The target was a 2'-5' RNA ligase family protein from Streptomyces: MTEQLSARQDGPAEEDGWGDRAGDTALTIPLPALDPLVTTGIRAHATVLYPFLPLVRVRPGSADPDGADTTLRALFASHAPFTLRFAAFREEPGVLFLAPEPPGPLAALTDAVRARWPEAVPYRGIFGPEGLDPHVTVAHGEEFGAVRARLAPALPVACHVTGVRLIVHDGHTWRDRLTYRLGGPARLR

The starting binder was a 122-residue nanobody: EVQLVESGGGLVQAGGSLRLFCAASGFSISNYFMAWLRQAPGKRREWVAMINNRGYTTYADSVKDRFTISRDNAKNTVSLQMNSLKPEDTAIYFCAALLWAGLIGSFKVRHWGQGTQVTVSS

Backbone model:
């Protein structure tokens, strides 16, 4: 009998994700000024679109005529850098988060990506076809009073956004892959 | 006492259907995401279907269009209608109550069921 690797496993870790597989991707914005407020063990970020296209469709230099890397670079370069202000907590069942003010610039990035790739359904549909409004997750749990009281003195926080990060799932965890810069050439009169 | 109790499992021929139920007691499912997971012999437990607290659903690719998750908050139950069953659907099926914890795929399992066996014969 050939020695078999143990196939017994307890199943997916709850914190590692629902259905994520090697080669899955997402588009996120790192927000390091908010890192001290995040209690989840994950660096502070906002999501532009999750899940995005499979890595094989995104990678640079693809012969695929629908290759996403070049299109993403042009798309994000056409959006100016922007500043987000975080001043108030919001809650949904299980999660405490911050909403950016103004929300429009981040929402516009999501809208642009979704318009080009409508097959990339936000959150695999678990929040409906439109997904969620822009947000930054701070904590998870069932009660947030103590956490809100502890974190409130750090607000408000301003974050300057200059790029969008592609992250890739390696079959176990999410890894940074590359960053798309915001801000195309200025047009002079 | 907080419990999730699954029922409705059994033996079924390939191409057949089963309906699983999950009854919650000791807590209300109203504010939880509810999910079905399954574990085949010698394999990792995998996500099958999820329904959020507002009724939106998502499915693993392997069961999409064959399985339907639903919830009845008034009766404190969740169900999984399984159609067009295949031998590879053979597994212990678990009900779970989840809290969403940020980026998708970041759920905390608050309560687990003990599981119900589904066996699909060819």
């Amino acid at each position: 009998m050939t020695e078999q690797l143990s196939a017994r496993q307890d199943g997916p870790a709850e914190e590692d994700g629902w259905g994520d597989r090697a080669g899955d991707t997402a588009l996120t914005i790192p927000l390091p000024a908010l890192d001290p407020l995040v209690t989840t063990g994950i660096r502070a970020h906002a999501t532009v679109l999750y899940p995005f296209l499979p890595l094989v469709r995104v990678r640079p230099g693809s012969a695929d005529p629908d290759g996403a890397d070049t299109t993403l670079r042009a798309l994000f370069a056409s959006h100016a850098p922007f500043t987000l202000r975080f001043a108030a907590f919001r809650e949904e069942p299980g999660v405490l988060f911050l909403a950016p003010e103004p929300p429009g610039p981040l929402a516009a990035l999501t809208d642009a990506v979704r318009a080009r790739w409508p097959e990339a359904v936000p959150y695999r549909g678990i929040f409906g076809p439109e997904g969620l409004d822009p947000h930054v997750t701070v904590a998870h749990g069932e009660e947030f009073g103590a956490v809100r009281a502890r974190l409130a003195p750090a607000l408000p926080v301003a974050c300057h956004v200059t790029g969008v990060r592609l992250i890739v799932h390696d079959g176990h965890t999410w890894r940074d892959r590359l960053t798309y810069r915001l801000g195309g050439p200025a047009r002079l009169r | 006492e907080v419990q999730l109790v699954e029922s409705g499992g059994g033996l079924v021929q390939a191409g057949g259907s089963l309906r699983l139920f999950c009854a919650a007691s000791g807590f209300s499912i109203s504010n939880y995401f509810m999910a079905w997971l399954r574990q085949a012999p010698g394999k990792r437990r995998e996500w099958v279907a999820m329904i959020n607290n507002r009724g939106y659903t998502t499915y693993a690719d392997s069961v999409k269009d064959r399985f339907t998750i639903s919830r009845d908050n008034a009766k404190n139950t969740v169900s999984l209608q399984m159609n067009s069953l295949k031998p590879e659907d053979t597994a212990i099926y678990f009900c779970a109550a989840l809290l969403w914890a940020g980026l998708i795929g970041s759920f905390k399992v608050r309560h687990w069921g003990q599981g119900t066996q589904v066996t699909v014969s060819s």

The site consisted largely of target loops. Binder CDR1 and CDR2 gathered around target I126 and F127, while binder W47, M50, T58 and F107 lay against target W18. CDR3 reached target Y50, V95, L132 and H135. All structures and binding outcomes here were computed, and none came from an assay.

## Variant 1: I51->L and I104->L

I51->L with I104->L, against the starting incumbent: predicted advantage to the incumbent. In CDR3, L104 kept target Y50 and added W174, while CDR2 position 51 lost its faint contact with target I126. These contacts did not explain the decline, and neither replacement could be blamed alone.

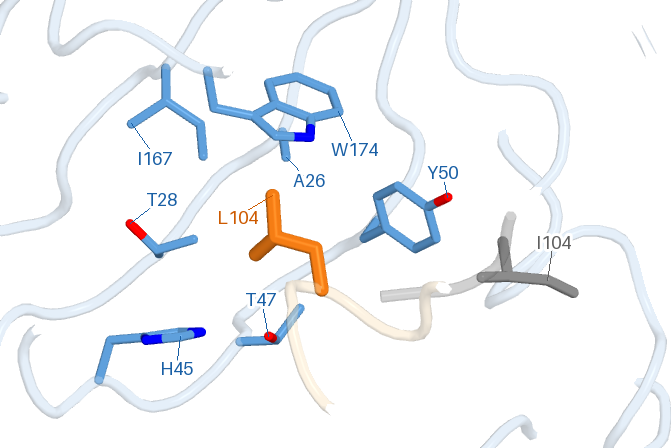
I104->L near target Y50 and W174, with the old binder laid onto the new pose, the old side chain gray, the new one orange and target residues blue. Throughout, dashed lines are the polar contacts of just the one model drawn; the text counts only contacts that most of the models share.

## Variant 2: F33->I and Y56->A

The mutant with F33->I and Y56->A looked like a large step backward in the predictions. CDR1 position 33 still met target I126 and F127. In CDR2, however, Y56 had covered target I126, F127 and G128, whereas alanine only grazed I126, and the pose shifted. Losing aromatic surface over this loop was a plausible cause, though either ring could have mattered.

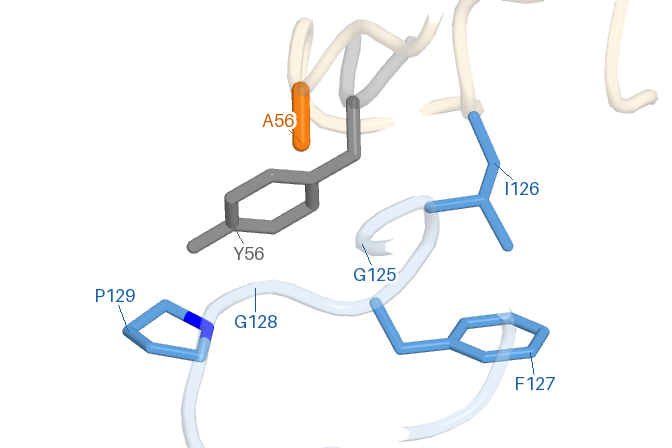
Y56->A beside target I126, F127 and G128.

## Variant 3: N52->M

When N52->M was introduced into CDR2, predicted binding weakened. Asparagine had both touched target I126 and hydrogen-bonded to its backbone. Methionine lay against target I126 and F127 without that bond, and in the altered pose binder T58 lost its bond to the target R124 backbone. Extra nonpolar contact apparently could not replace these polar anchors.

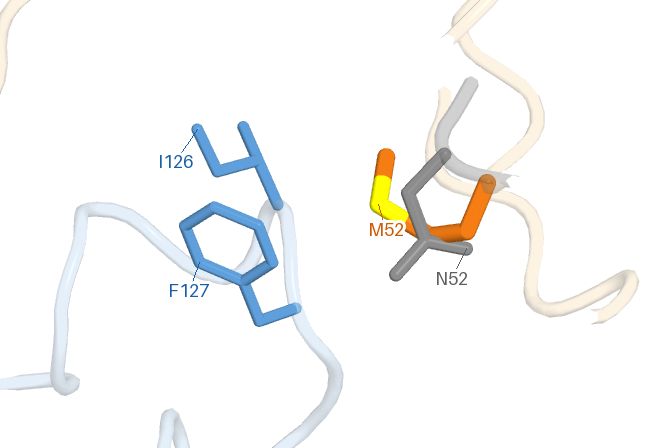
N52->M beside target I126 and F127.

## Variant 4: Y59->W and G105->E

With Y59->W and G105->E, the binder was predicted to be neither tighter nor weaker. CDR2 position 59 gave up a marginal contact with target W18. In CDR3, glycine had skimmed the surface around target W18 and Y50, while glutamate met target I42 in a shifted pose. The exchange brought no evident benefit.

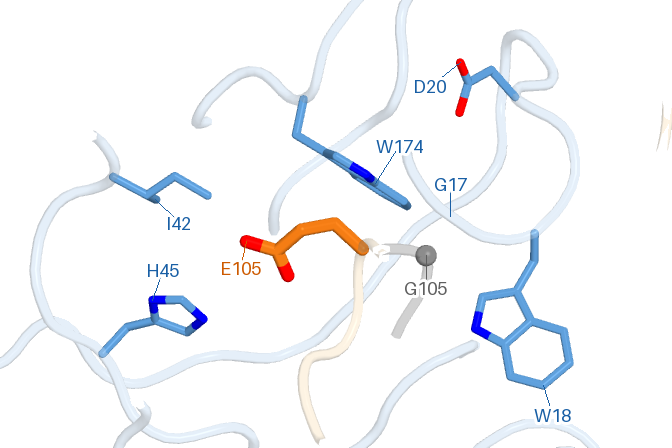
G105->E near target W18, D20 and I42.

## Variant 5: N53->M

The binder with N53->M matched the incumbent in computed binding. This CDR2 asparagine had only brushed target P93, and methionine found no stable partner, consistent with a peripheral position. Binder Y32 lost its hydrogen bond to target E142 at no apparent cost.

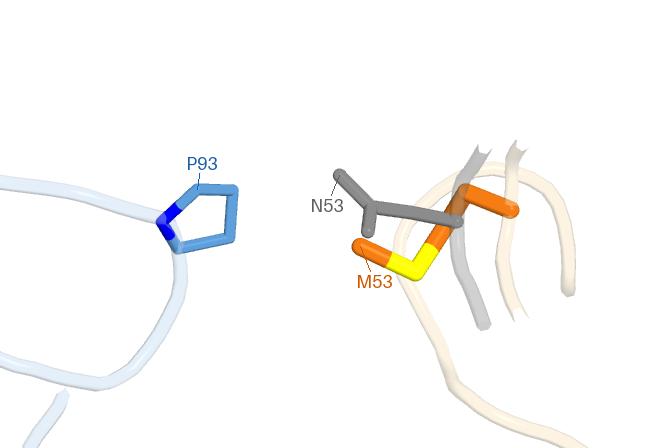
N53->M near target P93.

## Variant 6: G102->I

The predicted affinity with G102->I was about equal to the incumbent's. The CDR3 glycine had lightly touched target V95 and T137, whereas isoleucine rested on target T137 and H140. Binder D61 also gained a salt bridge to target R21. There seemed to be room for a side chain, but the added contacts gave no advantage.

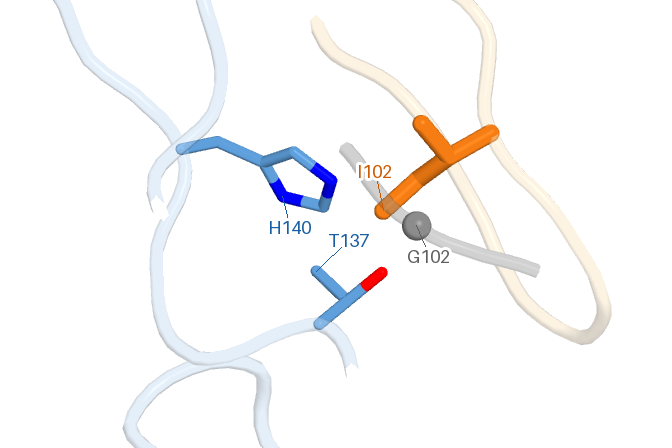
G102->I beside target T137 and H140.

## Variant 7: Y59->I and V109->A

Y59->I with V109->A, against the incumbent: a predicted tie. Binder position 59 again lost its slight contact with target W18. In CDR3, A109 reached target P12 where valine had no lasting partner, and binder W112 met target G11. The starting design remained the incumbent.

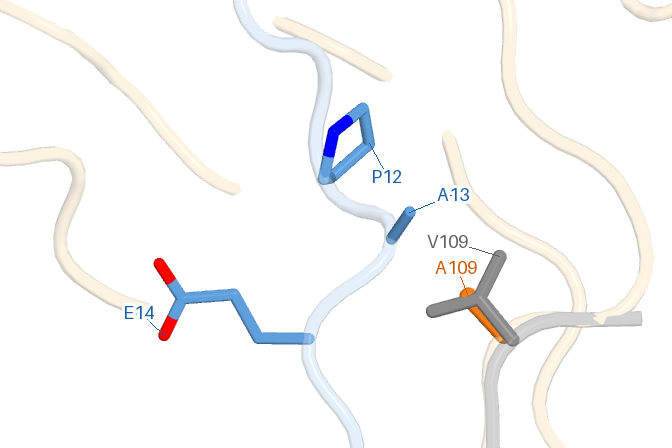
V109->A near target P12, A13 and E14.

## Variant 8: A101->L and L103->N

The mutant with A101->L and L103->N looked like an improvement in the predictions and became the incumbent. Both CDR3 positions had made only glancing contacts. L101 now lay against target H140 and hydrogen-bonded to it through the binder backbone, while N103 met target I42. Firmer seating of the loop may have outweighed the contacts lost with target E142 and V95, but the credit belonged to the pair.

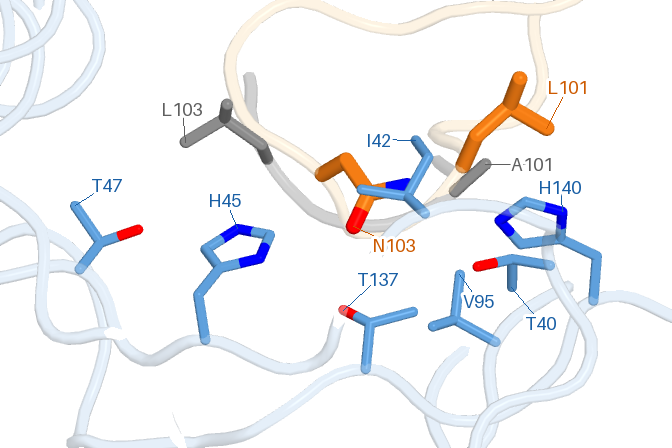
A101->L and L103->N among target I42, H45, T137 and H140.

## Variant 9: N103->P and G105->K

Introducing N103->P and G105->K greatly weakened predicted binding. Binder position 103 moved from target I42 to Y50 and Y123, and K105 took over the I42 contact. As the pose changed, binder G102 lost its backbone bond to target T137 and binder I104 left target Y50. Proline may have distorted CDR3, although lysine's contribution was not separated.

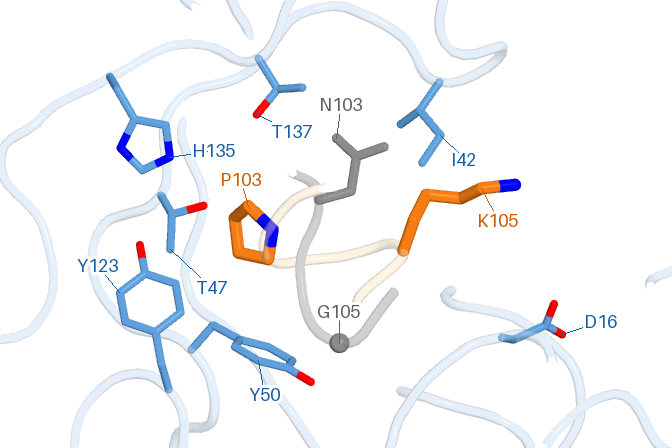
N103->P and G105->K near target I42, Y50 and Y123.

## Variant 10: T58->H

Once T58->H was introduced, the design became a weaker binder in the model. This CDR2 position kept target W18 and its hydrogen bond to the target R124 backbone, but traded packing against I126 for R124. Compact, branched threonine probably fitted beside target I126 better than the ring did.

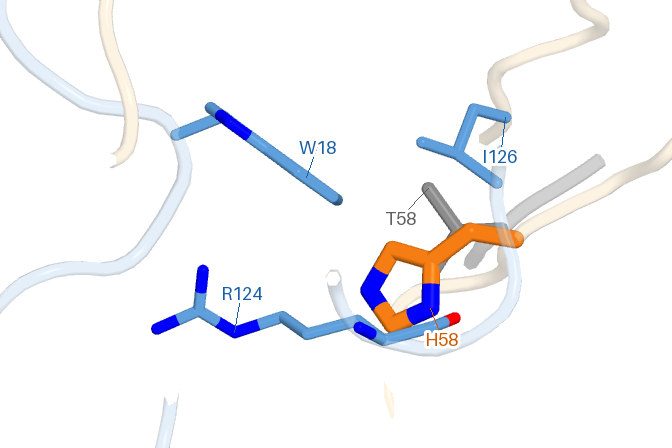
T58->H among target W18, R124 and I126.

## Variant 11: N53->M

The binder with N53->M, now alongside L101 and N103, was predicted to outbind the incumbent and replaced it. Methionine again lost asparagine's light touch on target P93 without gaining a steady partner. The pose shifted, binder T58 gained packing against target R124, and binder R54 lost its salt bridge to target E92. The contacts did not explain why a previously neutral replacement helped here.

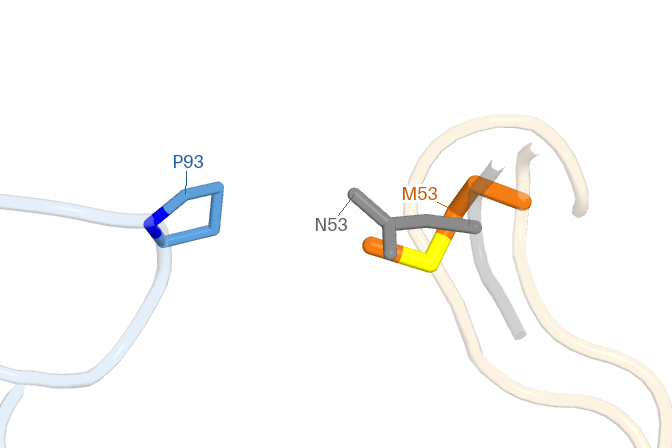
N53->M with target P93 nearby.

## Variant 12: T58->Q

The computed affinity with T58->Q trailed the incumbent's. Glutamine still lay against target R124 but lost both the bond to its backbone and the contact with target I126. As with histidine, a larger polar side chain gave up I126, suggesting that shape mattered as well as hydrogen bonding.

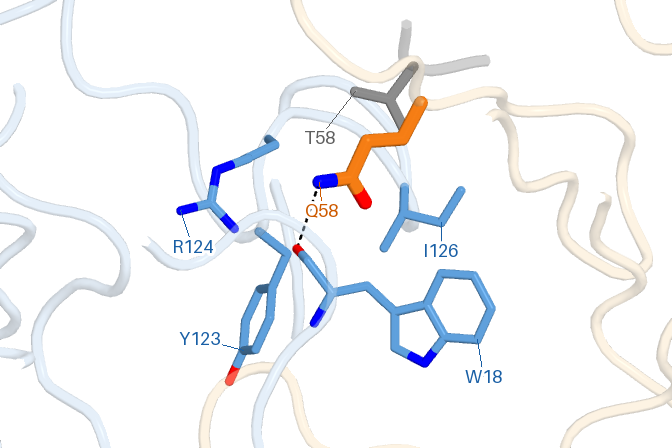
T58->Q near target R124 and I126.

## Variant 13: W100->V

W100->V against the incumbent: predicted advantage to the incumbent. The CDR3 tryptophan had spanned target F127 and L132, but valine reached only F127. The pose shifted, exchanging CDR3 backbone bonds to target H140 and T137 for bonds to target Y123 and Y50. Valine, though hydrophobic, was probably too small for this patch.

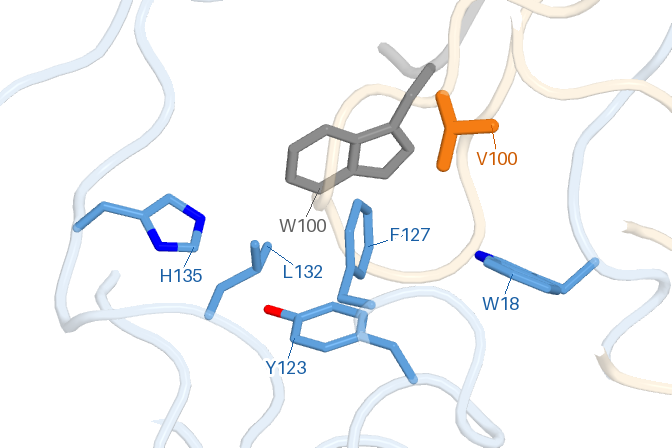
W100->V near target F127 and L132.

## Variant 14: W100->R

The W100->R mutant looked like a major setback for predicted binding. Arginine kept target F127 and reached H140, but it too lost L132. The binder moved, and its G102 backbone bond switched from target T137 to H140. A flexible, charged side chain was presumably a poor substitute for a broad ring on this nonpolar surface.

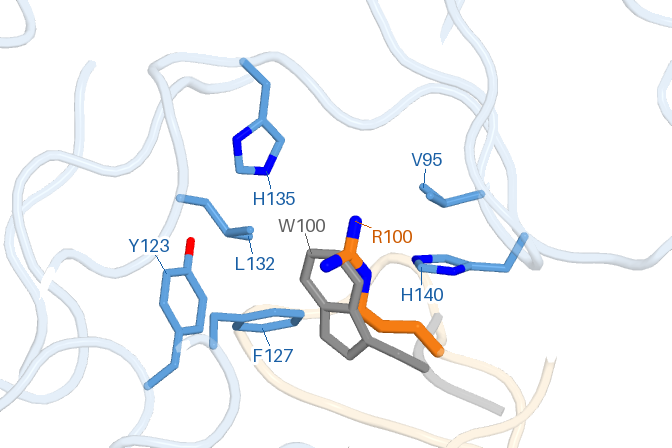
W100->R near target F127, L132 and H140.

## Variant 15: I104->L

When I104->L was introduced alone, predicted binding improved, and the variant became the incumbent. Leucine kept target Y50 and W174 and let go of T47. In the adjusted pose, binder W100 regained target V95, binder N103 hydrogen-bonded to target H45, and the binder G105 backbone bonded to target Y50, although binder L101 lost its bond to target H140.

Leucine's different branching may have let CDR3 settle better. Its earlier result could have reflected the accompanying I51->L or the different background.

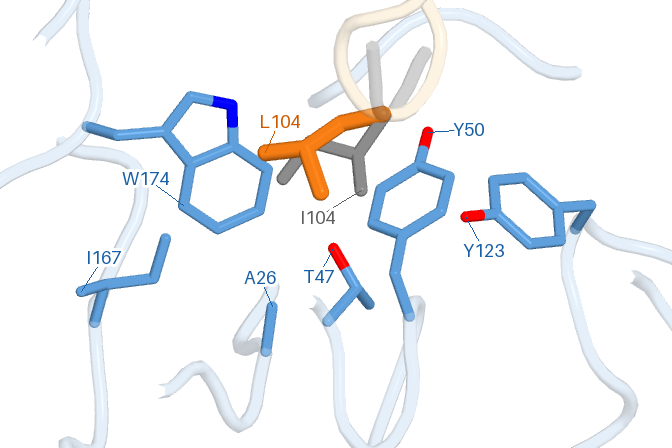
I104->L among target T47, Y50 and W174.

## Variant 16: T57->W

With T57->W, modelled binding became neither tighter nor weaker, and the incumbent stayed. Both residues at this CDR2 position only skimmed target R124, G125 and I126, so the larger ring seemed to add little to the interface.

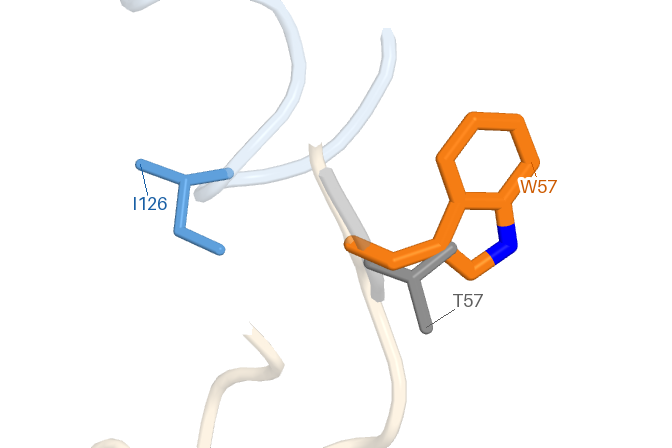
T57->W near target I126.

## Variant 17: N52->S and G105->Y

The binder with N52->S and G105->Y underperformed the incumbent in the predictions. Serine touched target I126 but, like methionine, lacked the bond to its backbone. Tyrosine spread across target W18, Y50, Y123, R124 and I126 in a changed pose, without glycine's backbone bond to Y50. Either lost bond may have outweighed the new packing.

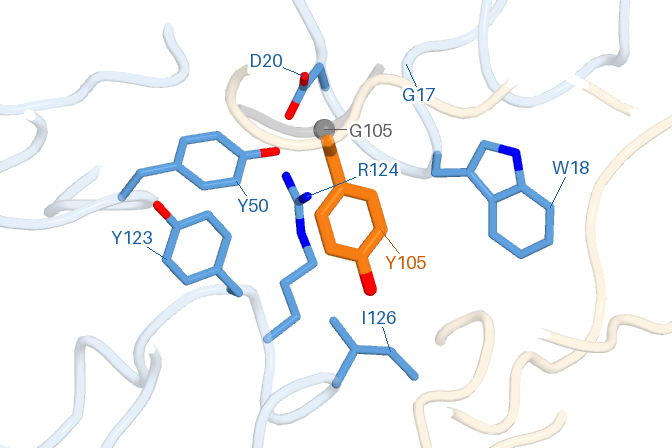
G105->Y among target W18, Y50, Y123, R124 and I126.

## Variant 18: L104->Q

The predicted affinity with L104->Q fell far below the incumbent's. Glutamine kept target Y50 but lost W174, and the return of binder L101's backbone bond to target H140 did not compensate. A polar amide was probably costly to bury beside these aromatic residues.

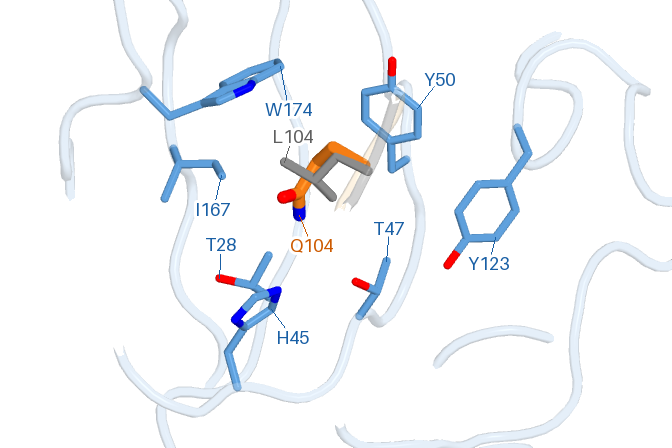
L104->Q near target Y50, I167 and W174.

## The final design and the target's preferences

The best design came from variant 15 and carried N53->M, A101->L, L103->N and I104->L. It was predicted to bind far better than the start, with a confidently modelled interface.

Its sequence was: EVQLVESGGGLVQAGGSLRLFCAASGFSISNYFMAWLRQAPGKRREWVAMINMRGYTTYADSVKDRFTISRDNAKNTVSLQMNSLKPEDTAIYFCAALLWLGNLGSFKVRHWGQGTQVTVSS

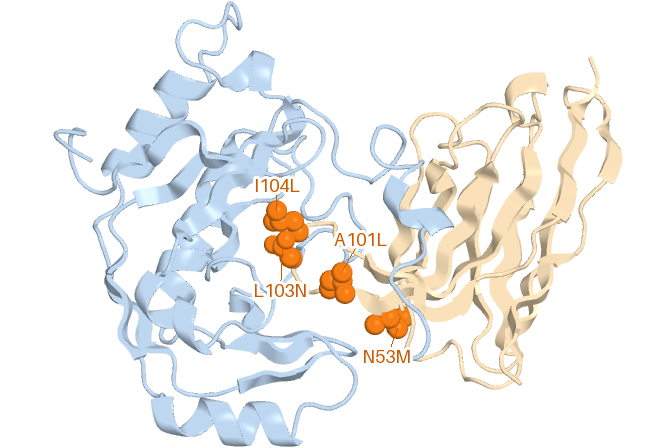
The whole final complex, with the target pale blue, the binder pale orange and the side chains that differ from the start as orange spheres.

Around target I126 and F127, the predictions favored aromatic cover from binder F33 and Y56, which were tested only together. They also favored compact polar residues, binder N52 and T58, that touched target I126 while hydrogen-bonding to the loop's backbone. Binder W47 and M50 covered target W18 but were never varied.

In CDR3, the predictions favored a large aromatic at 100 against target V95, F127 and L132, and leucine at 104 against target Y50 and W174. Binder L101 and N103 were favored as a pair, with leucine on target H140 and asparagine at target I42 and H45. Binder G102 and G105 contributed backbone bonds, and no variant that enlarged them came out ahead. In CDR2, M53 helped only after CDR3 had changed, and it rested on target P93 in the final model.

The predictions argued against a small or charged residue at binder position 100, a polar one at 104, larger polar residues at 58, and giving up the hydrogen bond at 52. Proline at 103 with lysine at 105 was also strongly disfavored. Added contacts alone were a poor guide, and a replacement's predicted effect could depend on the rest of the binder.